Researcher: The target is an ESAT-6-like protein from Mycobacteriaceae, with this sequence: MAGHLEVDTDAAFNTSRAVSTDAEELREGLVELSHEWANVSRGWSGAAASAYTPLFQEWEEGASKLVESLAESAHLLAEAASRYQEQDSGSAESVATTARAMGL

The starting minibinder is: LKEFLKKMYKQMKIIFRLLRKLPNNPKLREDVRKIIKIALKMKDEFYELFPDADDDDDAEEEFLAMAAEFLSN

The predicted pose of the binder on its target:
């Protein structure tokens, strides 16, 4: 087993990658769903169609925003892991700063 | 229309899988609640239009179970 630091950052990067992959799968699925809606709705008219179309449009808009939020969440997770690594490097810089203050 | 809804339910399953992988985010959870409620409304409107439609649908059952669990939290 690697050190505690290595395990935490590896897990965060792996999760970010997995979420990004799933978000892309979702984005592609939404494109396919939009095409299917176009096919289903093409000759569909009347009160039922008028009521149903806005529901799908609202759902699709919300799902699209969700995809972007998920992609951003994955990116922020990767950035947090990077900041954790930088914090670790900052600790090394603190040691170097202390050594410099001692006249080394 | 029914086949379209099955495909939508599959996308909702992907969303639930994603949320289990991420840290809790209240804004993200609220966005998901909104689209769950819309999907449920689309389901209800479908059965209003086709009350005799076959309800033997694994995708719908899975979506409903996951939605109920999500909304109860």
């Amino acid at each position: 087993m690697a050190g505690h630091l290595e395990v935490d950052t590896d897990a965060a990067f792996n999760t970010s990658r997995a979420v990004s992959t799933d978000a892309e799968e979702l984005r592609e699925g939404l494109v396919e769903l939009s095409h299917e809606w176009a096919n289903v709705s093409r000759g569909w008219s009347g009160a039922a169609a008028s009521a149903y179309t806005p529901l799908f449009q609202e759902w699709e808009e919300g799902a699209s925003k969700l995809v972007e939020s998920l992609a951003e969440s994955a990116h922020l997770l990767a950035e947090a892991a990077s900041r954790y690594q930088e914090q670790d490097s900052g600790s090394a810089e603190s040691v170097a700063t202390t050594a410099r203050a001692m006249g080394l | 229309l029914k086949e379209f809804l099955k495909k939508m339910y599959k996308q909702m399953k992907i969303i639930f899988r994603l949320l289990r992988k991420l840290p809790n985010n209240p804004k993200l959870r609220e966005d998901v609640r909104k689209i769950i409620k819309i999907a449920l409304k689309m389901k209800d409107e479908f059965y209003e239009l086709f009350p005799d439609a076959d309800d033997d649908d694994d995708a719908e059952e899975e979506f409903l179970a996951m939605a109920a669990e999500f909304l109860s939290n």

Modeller: All structures and binding effects here are computed predictions, not laboratory measurements.

Researcher: Briefly, what do arginine in place of the binder's Leu18 and tyrosine in place of its Met42 do to binding?

Modeller: They greatly impair predicted binding. Leu18 originally rests against target Val19, Asp22 and Leu70, and Met42 against target Tyr52, Leu55 and Phe56. Charge and bulk may disrupt these largely hydrophobic patches, but the design has no reliable bound structure to check. The start remains the running best.

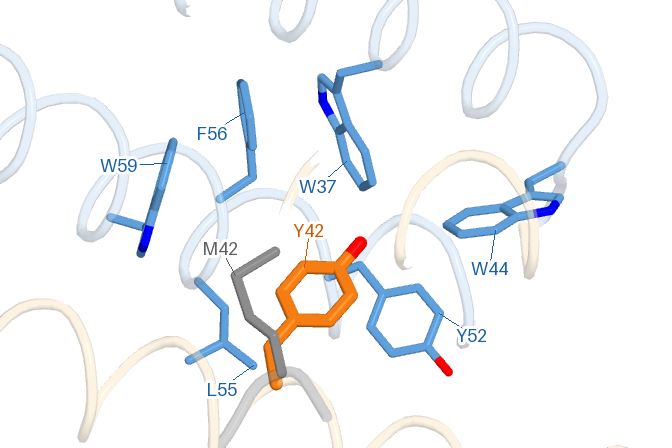
Tyrosine (orange) in place of binder Met42 (gray), with target residues including Tyr52, Leu55 and Phe56 in blue. In every panel, a dashed line is a polar contact in that particular model; a bond that most other predictions lack is treated as absent in the text.

Researcher: Would glutamate in place of binder Arg17 strengthen the grip?

Modeller: No, predicted binding stays roughly where it is, so Arg17 stays. Its salt bridges to target Asp22 and Glu25 disappear, and glutamate finds no lasting partner. Those bridges may contribute little, as is common when water competes for charges.

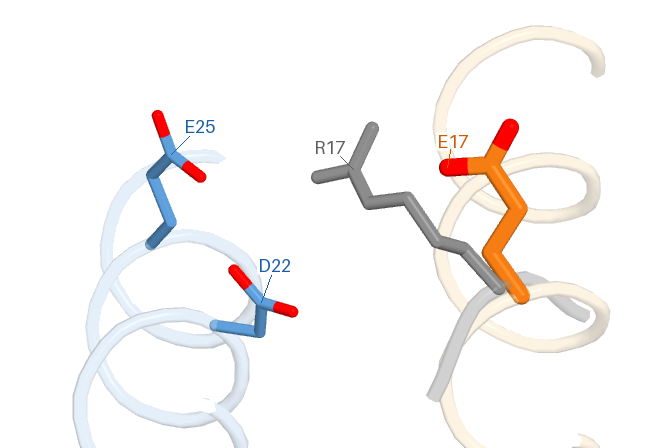
Glutamate in place of binder Arg17, with target Asp22 and Glu25.

Researcher: Hypothetically, is the binder worse or better with glutamine in place of Phe4, arginine in place of Leu22, tyrosine in place of Asn25 and phenylalanine in place of Ala39?

Modeller: Far worse in the prediction, with no dependable placement on the target. In the running best, Phe4 nestles among target Leu33, Glu36, Trp37 and Phe56, and Leu22 meets target Val19. Polar replacements may suit these sites poorly, though no change is isolated.

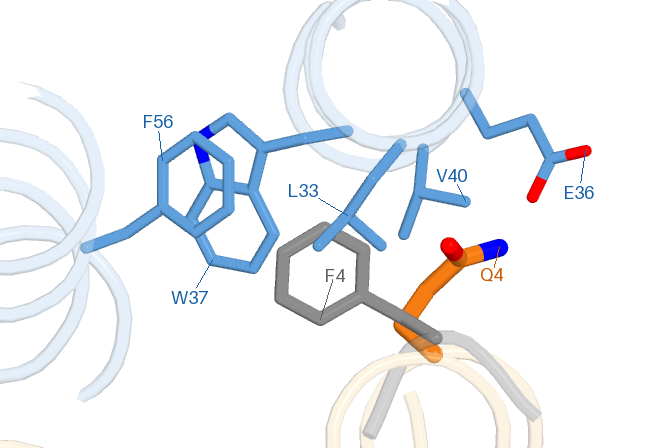
Glutamine in place of binder Phe4, with target Leu33, Trp37 and Phe56.

Researcher: Is a binder with isoleucine in place of Leu1, lysine in place of Arg17, glutamate in place of Asp31 and lysine in place of Ile35 a gain or a loss?

Modeller: A predicted loss. Ile1 additionally reaches target Val40, but Lys17 bridges only to target Asp22, and position 35 trades target Leu66 for Trp59. Putting Lys35's charge on that hydrophobic surface is a plausible cost.

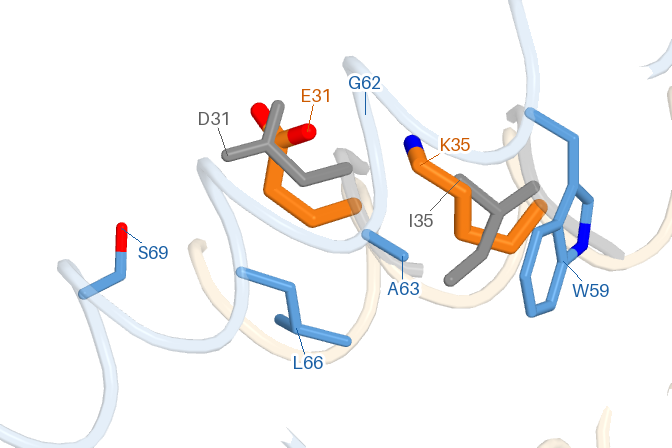
Lysine in place of binder Ile35 and glutamate in place of Asp31, with target Trp59, Gly62 and Leu66.

Researcher: Briefly, how do histidine in place of binder Lys7 and glutamine in place of Glu45 affect binding?

Modeller: They have little predicted effect, and neither is kept. His7 exchanges a salt bridge to target Glu36 for a hydrogen bond and touches target Leu33. Gln45 still meets target Tyr52, so the new contacts seem comparable to the old.

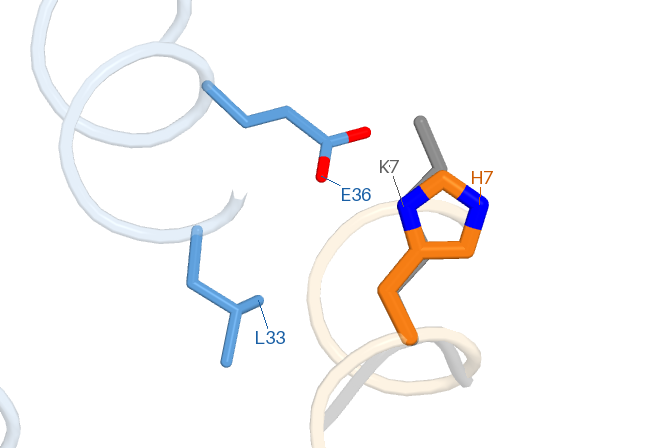
Histidine in place of binder Lys7, with target Leu33 and Glu36.

Researcher: Would phenylalanine in place of binder Gln11 and valine in place of Ala39 strengthen the grip?

Modeller: Yes, predicted binding strengthens, and this becomes the running best. Phe11 keeps glutamine's contacts with target Leu26, Gly29 and Trp59 and adds Leu30, Leu33 and Ala63. Val39 presses against target Trp59, which alanine only grazes. Both may fill hydrophobic space, so the credit cannot be separated.

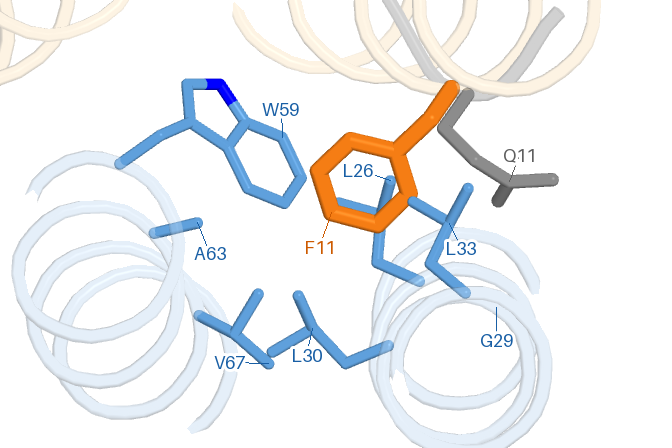
Phenylalanine in place of binder Gln11, with target Leu26, Leu30, Leu33 and Trp59.

Researcher: Would that binder be worse or better with phenylalanine in place of both Met8 and Leu19, tyrosine in place of Lys43 and aspartate in place of Glu45?

Modeller: Worse, as modelled. Phe8 retains target Phe56 and Trp59 and adds Leu33, but binder Met12 loses target Trp59, and positions 19 and 43 lose their faint contacts. A rigid ring may fit less comfortably than flexible methionine, although the other changes could matter.

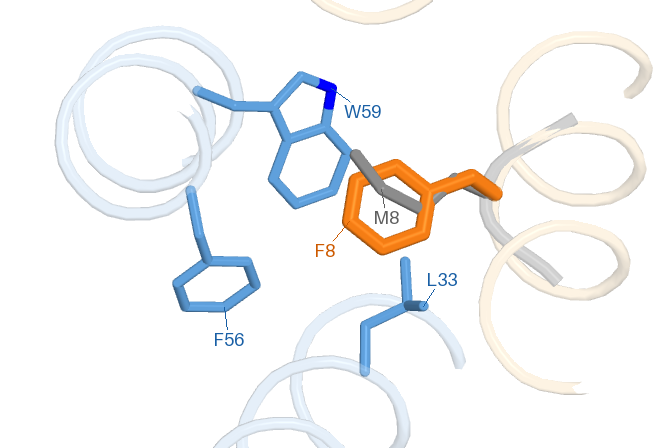
Phenylalanine in place of binder Met8, with target Leu33, Phe56 and Trp59.

Researcher: Gain or loss, in your view: glutamate in place of binder Phe4, glycine in place of Met8, serine in place of Ile35 and leucine in place of Met42?

Modeller: A large predicted loss, with no trustworthy bound arrangement. The original side chains together cover target Trp37, Tyr52, Phe56 and Trp59. Stripping much of that hydrophobic cover probably hurts, and glycine may also destabilize the binder's first helix.

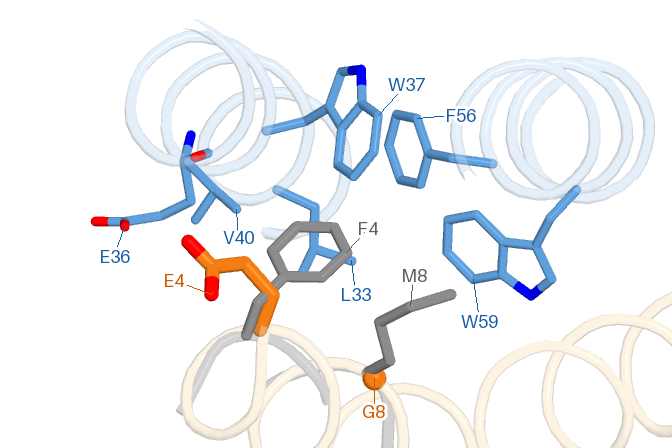
Glutamate in place of binder Phe4 and glycine in place of Met8, laid onto the earlier design's pose, with target Trp37, Phe56 and Trp59.

Researcher: Briefly, what about methionine in place of both binder Phe11 and Val39, threonine in place of Ile35 and lysine in place of Glu45?

Modeller: They impair predicted binding. Position 11 loses target Trp59 and Ala63, position 35 trades target Gly62 for Leu66, and binder Ile38 leaves target Leu55. Looser packing around target Trp59 may be responsible, although Met39 still touches it.

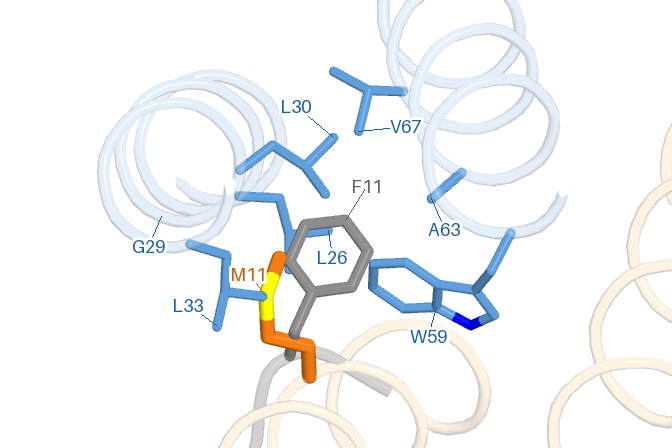
Methionine in place of binder Phe11, with target Leu26, Trp59 and Ala63.

Researcher: Would methionine in place of both binder Lys7 and Val39, arginine in place of Leu18 and valine in place of Lys21 strengthen the grip?

Modeller: No, the predicted grip weakens. Arg18 forms a salt bridge with target Asp22 but gives up target Val19 and Leu70. The replaced lysines' bridges to target Glu36 and Asp22 also go. The new charge pair apparently cannot offset these losses.

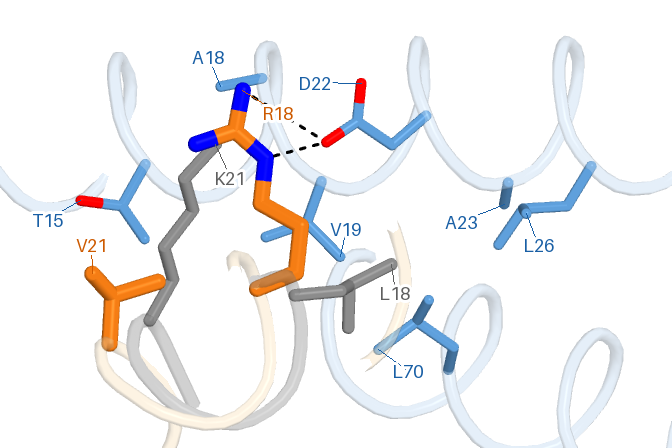
Arginine in place of binder Leu18 and valine in place of Lys21, with target Val19, Asp22 and Leu70.

Researcher: Hypothetically, would alanine in place of Met42 make the binder worse or better?

Modeller: Worse, by prediction. Ala42 keeps its contact and backbone hydrogen bond with target Tyr52 but cannot reach target Leu55 or Phe56. Binder Met8 also loses that phenylalanine. As the only change, this suggests that methionine's hydrophobic reach matters.

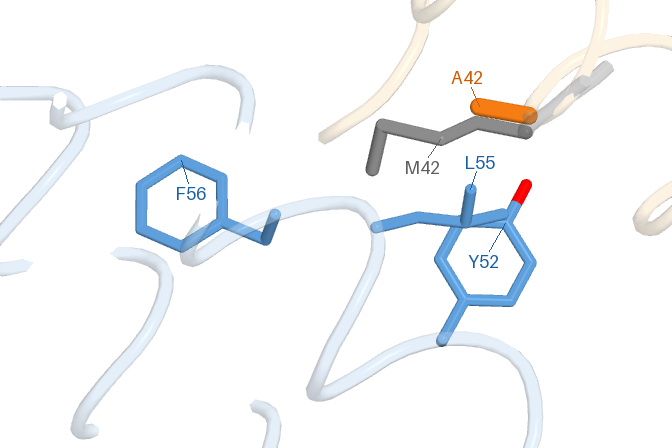
Alanine in place of binder Met42, with target Tyr52, Leu55 and Phe56.

Researcher: Is it a gain or a loss to put leucine in place of binder Phe4, lysine in place of Met8, glycine in place of Phe11 and glutamate in place of Lys21?

Modeller: A computed loss. Gly11 gives up nearly all the ring's contacts, Lys8 brings charge beside target Phe56 and Trp59, and Glu21 puts a like charge near target Asp22 instead of a salt bridge. Any of these could contribute.

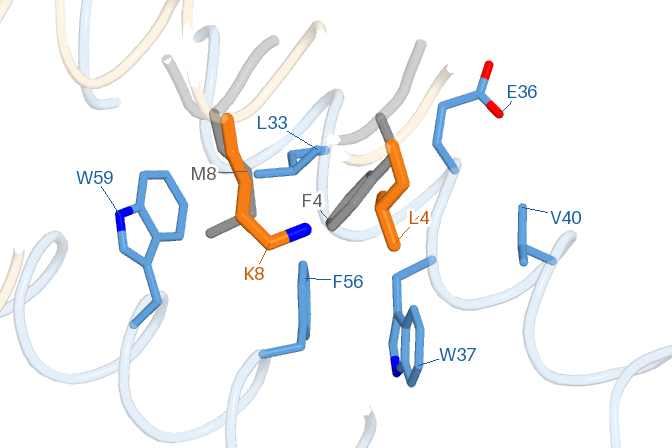
Leucine in place of binder Phe4 and lysine in place of Met8, with target Trp37, Phe56 and Trp59.

Researcher: Briefly, how does binding respond to leucine in place of binder Phe4, Phe11 and Phe46, plus alanine in place of Ile35?

Modeller: It is predicted to suffer. The leucines preserve most of the rings' contacts, but Ala35 only brushes the target, and binder Ile14 and Ile15 lose target Leu26 and Leu66, respectively. Thinner packing across the middle may explain it.

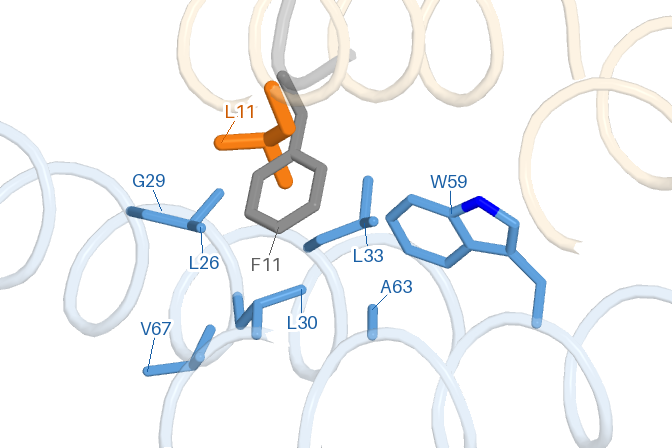
Leucine in place of binder Phe11, with target Leu26, Leu33 and Trp59.

Researcher: Would aspartate in place of binder Glu45, on its own, strengthen the grip?

Modeller: No, predicted binding hardly moves, and Glu45 stays. The shorter acid still lies against target Tyr52. This suggests that the earlier design containing Asp45 suffers from its other changes.

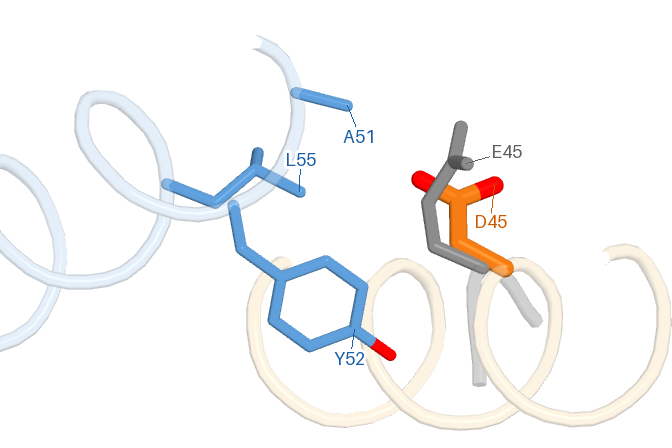
Aspartate in place of binder Glu45, with target Ala51, Tyr52 and Leu55.

Researcher: Would threonine in place of Leu18 make the binder worse or better?

Modeller: Better in the prediction, so Thr18 joins the running best. It preserves leucine's contacts with target Val19, Asp22 and Leu70 and adds a hydrogen bond to that aspartate. Having both a methyl and a hydroxyl probably suits this partly hydrophobic, partly acidic patch.

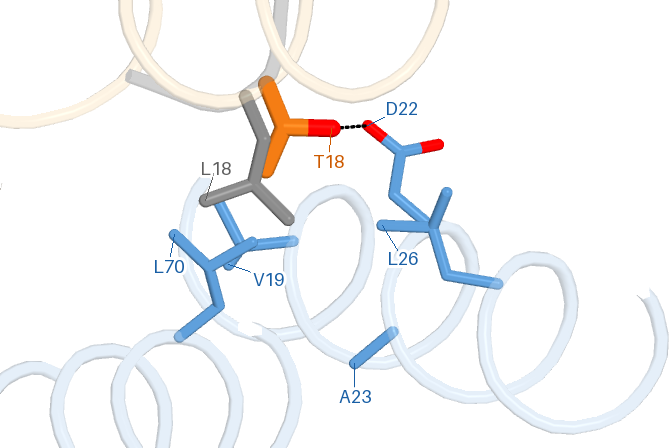
Threonine in place of binder Leu18, with target Val19, Asp22 and Leu70.

Researcher: Gain or loss: methionine in place of binder Leu1, leucine in place of Phe4, isoleucine in place of Phe11 and alanine in place of Val32?

Modeller: A predicted gain, and all are carried forward. Met1 and Leu4 keep their predecessors' partners, and binder Leu19 settles against target Leu70. Yet Ile11 retains only target Gly29 and Trp59, and Ala32 nearly loses target Leu66. The contacts do not readily explain the improvement.

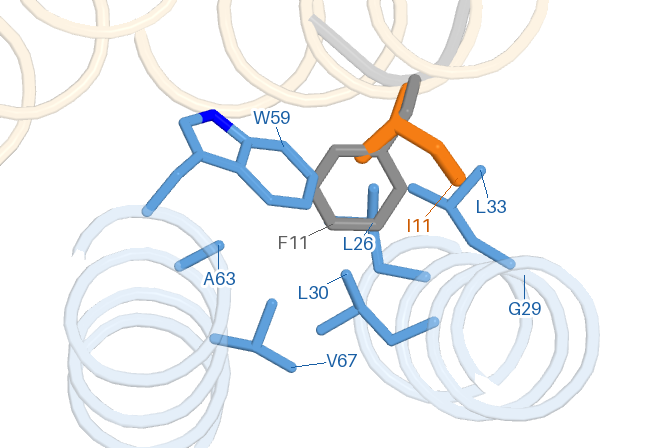
Isoleucine in place of binder Phe11, with target Leu26, Gly29 and Trp59.

Researcher: Briefly, what do tyrosine in place of binder Met1 and lysine in place of Thr18 do?

Modeller: They sharply impair predicted binding, so neither is kept. Tyr1 adds contacts, including a hydrogen bond to target Trp44. Lys18 bridges to target Asp22 but abandons target Val19 and Leu70. That echoes arginine and casts suspicion on position 18, without clearing the tyrosine.

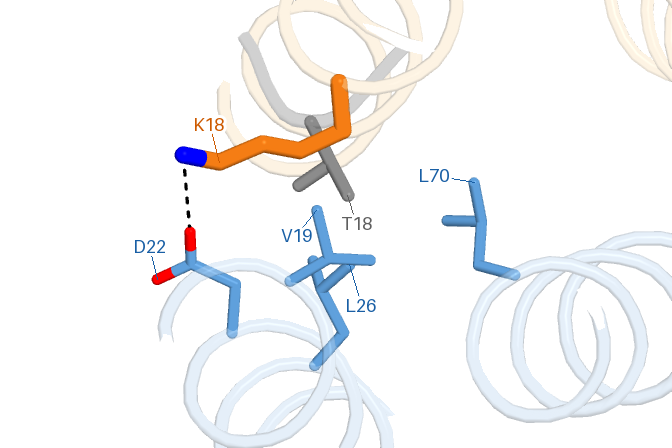
Lysine in place of binder Thr18, with target Val19, Asp22 and Leu70.

Researcher: Which design is best overall?

Modeller: The binder carrying Met1, Leu4, Ile11, Thr18, Ala32 and Val39. It is predicted to bind far better than the start, with a confidently modelled interface: MKELLKKMYKIMKIIFRTLRKLPNNPKLREDARKIIKIVLKMKDEFYELFPDADDDDDAEEEFLAMAAEFLSN

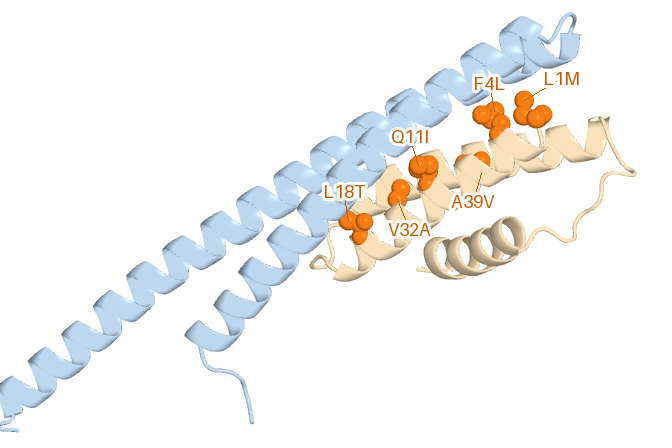
The whole final complex, with the target pale blue, the binder pale orange and side chains that differ from the start as orange spheres.

Researcher: What does this target want from a binder?

Modeller: The predictions favor two helices laying hydrophobic side chains over target Leu33, Trp37, Tyr52, Leu55, Phe56 and Trp59. On the binder, that means leucine or phenylalanine at 4, methionine at 8 and 42, isoleucine or phenylalanine at 11, isoleucine at 35 and 38, and valine at 39. At 18, they favor threonine, which hydrogen-bonds to target Asp22 while keeping its hydrophobic neighbours. Binder Met42 and Thr18 have the most direct support; the rest is inferred from combined changes or contacts alone.

Binder positions 7, 17 and 45 tolerate some polar alternatives. The predictions disfavor designs with charge at 4, 8 or 35, glycine at 8 or 11, small side chains at 35 or 42, or a long positive side chain at 18 that trades packing for a salt bridge.